How can a small protein grip a surface that mixes greasy, polar and charged groups? This site on a cupin type-2 domain-containing protein from Paraburkholderia poses that problem: tryptophans and aliphatic side chains share its strands and loops with hydrogen-bonding groups and charges of both signs.

Target sequence: MRKPIHRKLEVTTDHWALISGRSPTDALSFPSERLQVIFNHTSTPWQDAVAHAHRESDEIYIVLEGKMVIAVDSELFHVAANEVLCVPSGTVHQLMRVEVPHRSLVLRSPSVSDKIEEAPSESVTIARSA

Starting design, a helical minibinder of 91 residues: MEHLKRVVARVKEKSPPKFRERFSKVQRFLDELDERGLAETEAGKKLVDDLEQVFDILDDYPLFDPEIEEALDEFEEIAEMHGFEELLRAQ

The two are predicted to dock like this:
Amino acid sequence: MRKPIHRKLEVTTDHWALISGRSPTDALSFPSERLQVIFNHTSTPWQDAVAHAHRESDEIYIVLEGKMVIAVDSELFHVAANEVLCVPSGTVHQLMRVEVPHRSLVLRSPSVSDKIEEAPSESVTIARSA
Amino acid sequence: MEHLKRVVARVKEKSPPKFRERFSKVQRFLDELDERGLAETEAGKKLVDDLEQVFDILDDYPLFDPEIEEALDEFEEIAEMHGFEELLRAQ
């Protein structure tokens, strides 16, 4: 039987933590096949190498500090502190950059290996340049 | 399997050089698993699914030394868990 876990959202800068997911990393990671939650705390730039979609899972970006710039199809979203972006399953997206210092939670549901990579499209490339 | 190989290659390229040999071991393991047809067995399919979970996360998030170390340790644990320890040690 899974038990409640109560913890602070605190990691040293330039780390991330699996708060919940399919492969818990320690006793403070909540095992869940339903929700993957990762907390990021970084002082260095971060971006996705390729555009991708998730076949089954929805993905939610919650920014606590700094900003994320995320391409979704051909549109750029600037997600500032205290803002969220919800990306439906099957939707091509790419994290283009973050403004540091950065703290965020990234959620996916369900906790499955469902990433489908695409080469950057011409439309996504144009949106990134804007 | 092709997705997993591509992700491992990309993470290897992005990682500090001190992890290069450990990623090469992962690549040799995956190549041998594929060449022997073991990736198509029930155990091999579960192994690949678990490894995709590990390396997709590593590819999606910032690459810091402790997280890379943990992922590479998890690779070895997962390979052993699914019965591929001897294949792992041969690499």

Every structure and every effect on binding described here is computed, not measured. Each variant is made from, and compared with, the best design so far, called the incumbent.

Q: What comes of changing the binder's histidine 3 to lysine, in helix 1?

A: Predicted binding is weaker. His3 rests against target Lys115 and Glu117, whereas lysine hydrogen-bonds to the backbone of target Ser113. The binder's Arg6 also loses its salt bridge with Glu117, so the new contacts seem a poor trade.

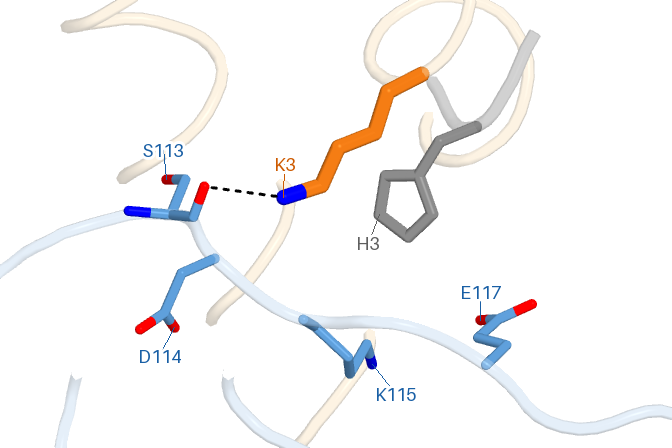
Histidine 3 to lysine near target Ser113, Lys115 and Glu117, with the old side chain gray, the new one orange and target residues blue. Throughout, dashed lines are the polar contacts of just the one model drawn; a bond that most other predictions lack is treated as absent in the text.

Q: And aspartate 60 to tyrosine, in helix 3?

A: This is predicted to be very harmful. Asp60 forms a salt bridge with target Lys115 and a backbone hydrogen bond to target Trp46, though it lies near the target's negative Asp48. The variant cannot be placed reliably, so lost charge and added bulk are only plausible causes.

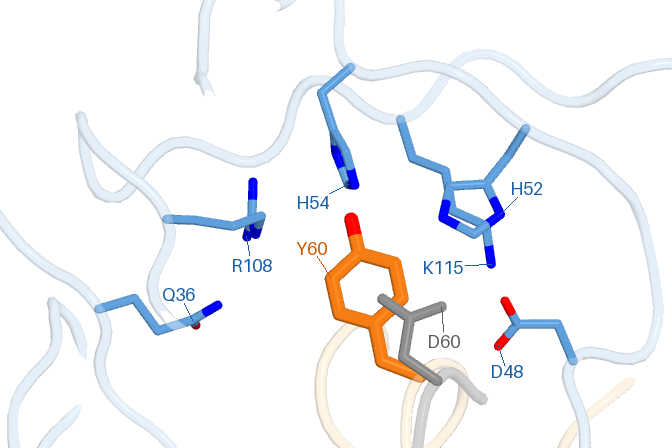
Aspartate 60 to tyrosine, with target Asp48, Arg108 and Lys115.

Q: What about proline 62 to isoleucine, in the loop after helix 3?

A: Predicted binding is far weaker. Pro62 lies against target Trp46 and makes a backbone hydrogen bond to target Trp16. No trustworthy complex emerges with isoleucine; perhaps the loop depends on proline's ring for its shape.

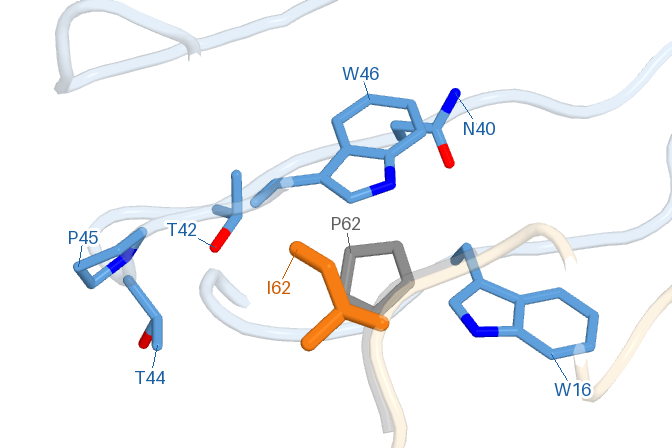
Proline 62 to isoleucine, with target Trp16, Thr42 and Trp46.

Q: What if aspartate 60 to tyrosine comes with phenylalanine 64 to methionine?

A: The pair is predicted to be strongly deleterious. Besides removing Asp60, it takes away the loop's aromatic ring that covers target Asp14, His15 and Trp16. The binder's position is again uncertain, and since the tyrosine alone is so damaging, methionine's share is unknown.

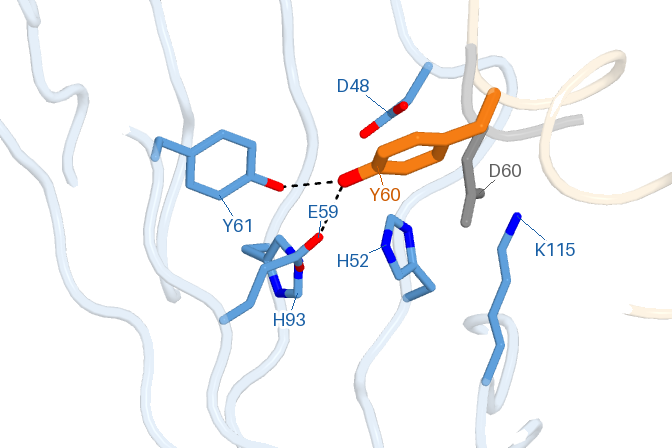
Aspartate 60 to tyrosine in the double variant, with target Asp48, His52 and Lys115.

Q: How does proline 62 to leucine fare?

A: It is predicted to be harmful. Leucine keeps proline's contacts and also reaches target Thr42 and Thr44. The extra packing brings no net gain, consistent with a role for proline in shaping the backbone.

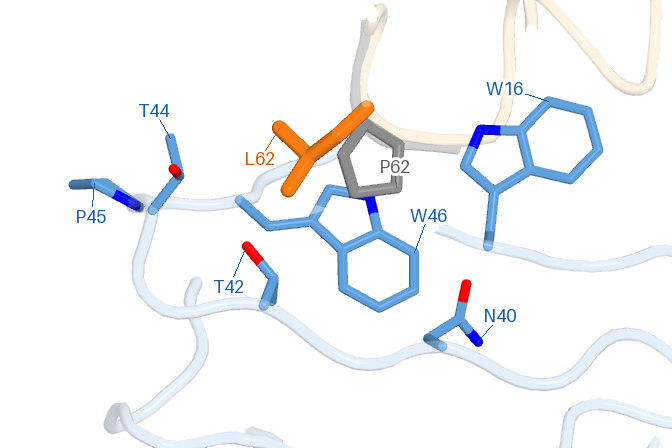
Proline 62 to leucine, with target Trp16, Thr42, Thr44 and Trp46.

Q: What does glutamate 52 to tyrosine do in helix 3?

A: It weakens predicted binding. Glu52 only grazes target Ser113, and tyrosine settles against it. Binder Asp56 gains a salt bridge with target Lys115, but binder His3 leaves target Lys115 and Glu117, and binder Gln53 loses its backbone hydrogen bond to Ser113. These losses may outweigh the gains.

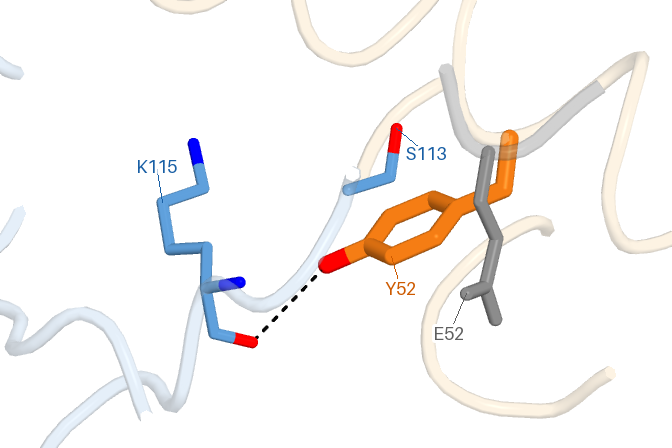
Glutamate 52 to tyrosine, with target Ser113 and Lys115.

Q: And glutamate 52 to isoleucine?

A: Predicted binding is much weaker. Isoleucine also leans on target Ser113, and binder His3 loses touch with target Glu117. Such small shifts do not explain so large a drop.

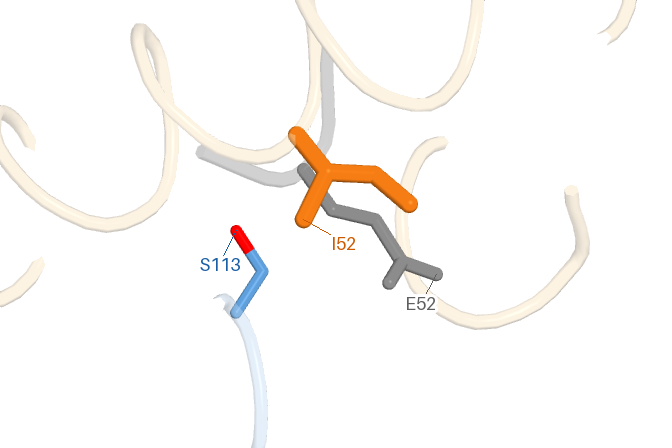
Glutamate 52 to isoleucine, with target Ser113.

Q: What follows from isoleucine 57 to alanine, in helix 3?

A: The replacement is predicted to be deleterious. Ile57 fits against target Trp16, Gln36 and Ile38, while alanine scarcely reaches Trp16. The smaller side chain probably leaves this largely nonpolar patch underfilled.

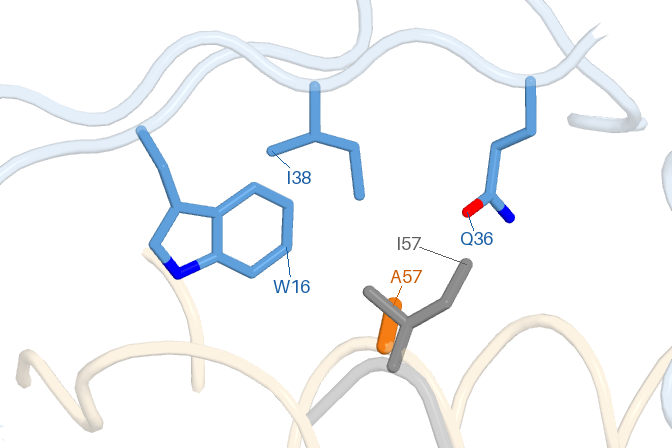
Isoleucine 57 to alanine, with target Trp16, Gln36 and Ile38.

Q: How about glutamate 32 to leucine together with aspartate 56 to glutamate?

A: Together they are predicted to be harmful. Position 32, in helix 2, has no lasting target contact in either form. In helix 3, Glu56 keeps aspartate's contact with target Lys115 and adds a hydrogen bond to target Ser113. The contacts offer no clear cause, and neither replacement can be blamed alone.

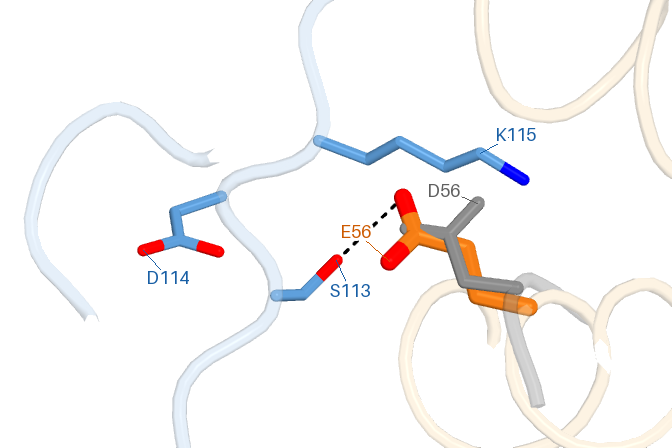
Aspartate 56 to glutamate, with target Ser113, Asp114 and Lys115.

Q: What happens with glutamine 53 to lysine plus aspartate 56 to asparagine?

A: Predicted binding falls sharply. Gln53 touches target Arg22 and hydrogen-bonds to target Gln36 and Ser113, while Asp56 meets target Lys115. The variant has no dependable placement. Making helix 3 more positive opposite two basic residues may be the trouble.

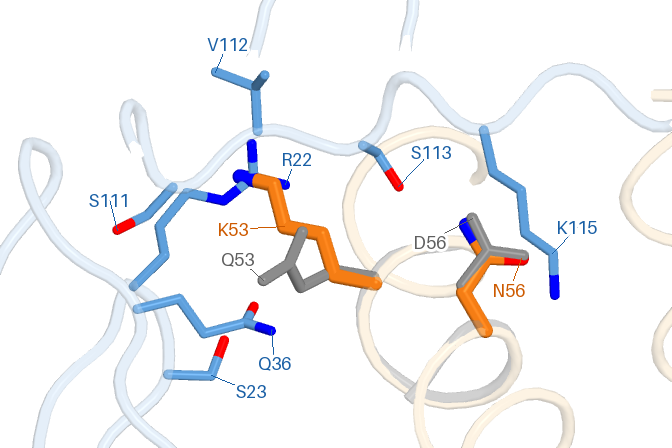
Glutamine 53 to lysine and aspartate 56 to asparagine, laid onto the earlier design's pose, with target Arg22, Gln36, Ser113 and Lys115.

Q: What about glutamate 74 to glutamine, in helix 4?

A: It is predicted to be beneficial, and this variant succeeds the starting design as incumbent. Glu74 hardly meets target Ser23, whereas glutamine hydrogen-bonds to its backbone. An amide can donate a hydrogen bond where a carboxylate cannot, which may explain the gain. Binder Gln53 loses its backbone hydrogen bond to target Ser113, so that bond appears dispensable.

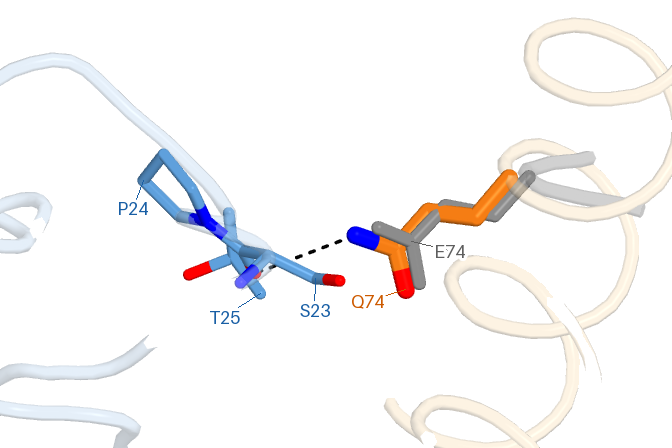
Glutamate 74 to glutamine, with target Ser23, Pro24 and Thr25.

Q: How does aspartate 59 to glutamate fare in helix 3?

A: Predicted binding is weaker. Both acids pair with target Lys115 and sit near the like charge of target Glu117. Binder Phe64 loses contact with target Thr42, but nothing local explains the cost of the longer side chain.

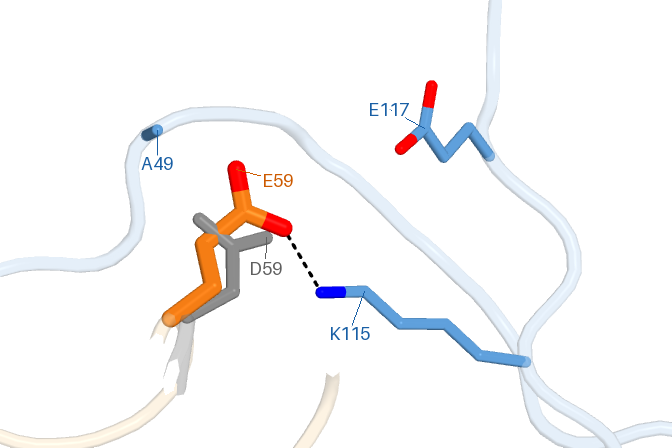
Aspartate 59 to glutamate, with target Ala49, Lys115 and Glu117.

Q: What comes of tyrosine 61 to asparagine, in the loop?

A: This is predicted to be helpful and is carried forward. The tyrosine touches target Trp16, Ile38, Asn40, Trp46 and Val106. Asparagine still packs against Trp16 and Ile38 and now hydrogen-bonds to Asn40, suggesting that a matched polar partner is worth more here than broad coverage.

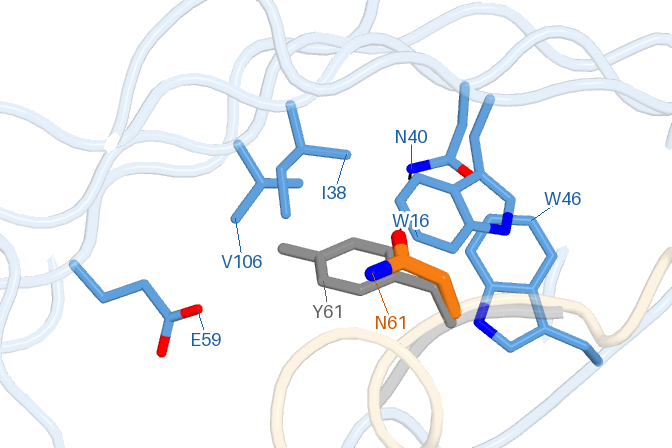
Tyrosine 61 to asparagine, with target Trp16, Ile38, Asn40 and Trp46.

Q: And proline 62 to methionine?

A: It is predicted to be highly deleterious. Methionine keeps proline's contacts and adds target Thr44 and Pro45, but binder Asn61 loses its bond to target Asn40, and binder Phe64 leaves target Thr42. As with isoleucine and leucine, losing proline's constraint may unsettle the loop.

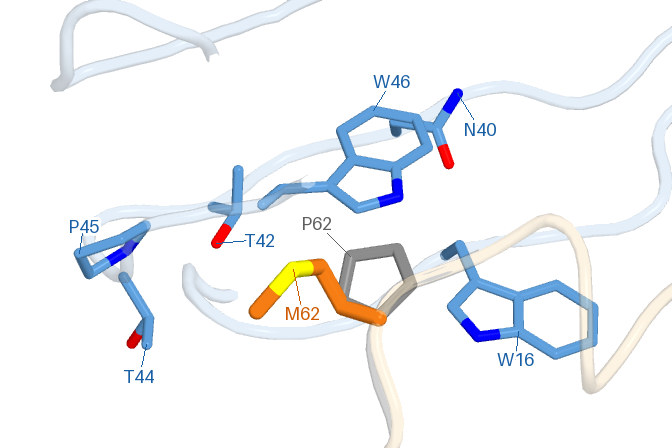
Proline 62 to methionine, with target Asn40, Thr44, Pro45 and Trp46.

Q: What does phenylalanine 64 to tryptophan do?

A: The change is predicted to be neutral, so the incumbent stays. The larger ring hydrogen-bonds to the backbone of target Asp14 and reaches target Thr44, but gives up target Trp16 and Thr42. Gains and losses apparently cancel.

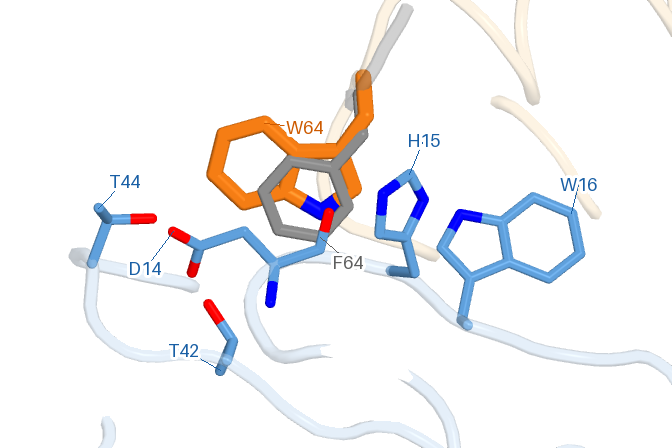
Phenylalanine 64 to tryptophan, with target Asp14, His15, Trp16 and Thr44.

Q: What if glutamine 53 to methionine comes with glutamate 70 to isoleucine?

A: Predicted binding is stronger, and both replacements join the incumbent. Met53 gives up hydrogen bonds to target Gln36 and Ser113 and lies along target Arg22, Val112 and Ser113, where a flexible nonpolar chain may fit well. In helix 4, position 70 loses its contact with target Thr25, while binder Ile78 gains one. Either replacement, or both, could be responsible.

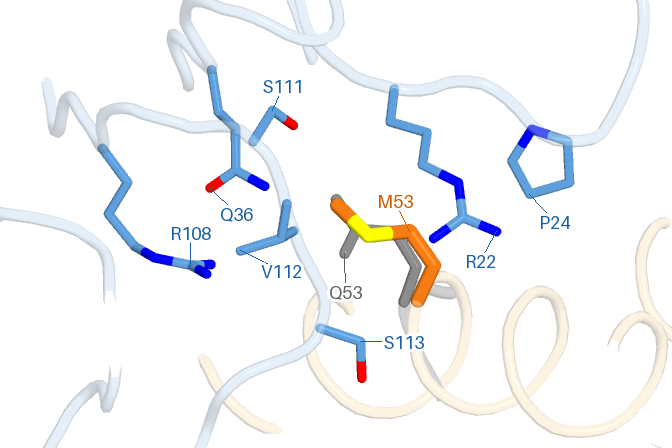
Glutamine 53 to methionine, with target Arg22, Gln36, Val112 and Ser113.

Q: How about valine 7 to threonine with lysine 14 to arginine, in helix 1?

A: The pair is predicted to be harmless but no help, and is not kept. Position 7 only brushes target Glu117 either way. Arg14 makes fuller contact with target Ala49, and binder Val54 meets target Pro24, to little apparent effect.

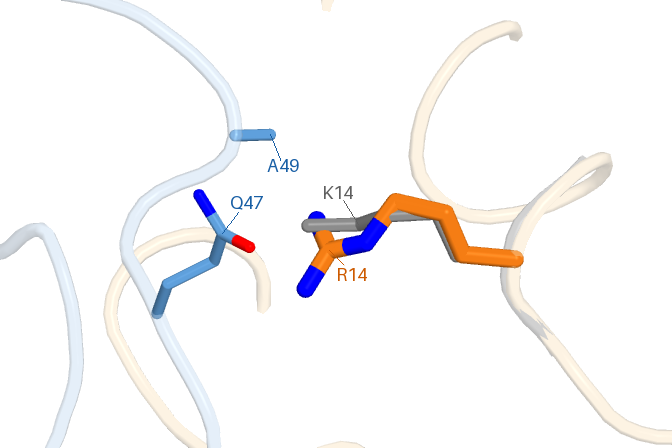
Lysine 14 to arginine, with target Gln47 and Ala49.

The best design overall carries glutamine 53 to methionine, tyrosine 61 to asparagine, glutamate 70 to isoleucine and glutamate 74 to glutamine. Its predicted binding is far stronger than the starting design's, and its interface is modelled with confidence.

Final sequence: MEHLKRVVARVKEKSPPKFRERFSKVQRFLDELDERGLAETEAGKKLVDDLEMVFDILDDNPLFDPEIEIALDQFEEIAEMHGFEELLRAQ

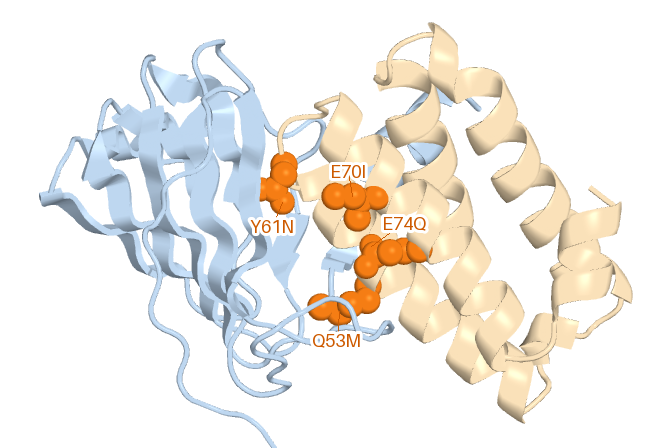
The whole final complex, with the target pale blue, the binder pale orange and side chains that differ from the start as orange spheres.

What does this target want from a binder? The predictions favor an acidic helix 3, with Asp49 and Asp50 facing target Arg22, and Asp59 and Asp60 facing target Lys115. Between them, nonpolar Met53 and Ile57 cover target Val112 and Trp16 respectively. Helix 1 offers His3, Arg6 and Arg10 to target Glu117. In the binder's loop, the favored pattern is a small amide at 61 for target Asn40, proline at 62 and an aromatic ring at 64. In helix 4, Glu67 hydrogen-bonds to target His15, and glutamine is preferred to glutamate at 74, although in the final model it rests on target Thr25 without the bond to Ser23.

The predictions argue against replacing the binder's Pro62, shrinking Ile57, lengthening Asp59, putting tyrosine at 60 or bulky hydrophobic residues at 52, or making 53 and 56 jointly more positive. They favor preserving loop shape and charge pairing over simply adding contacts.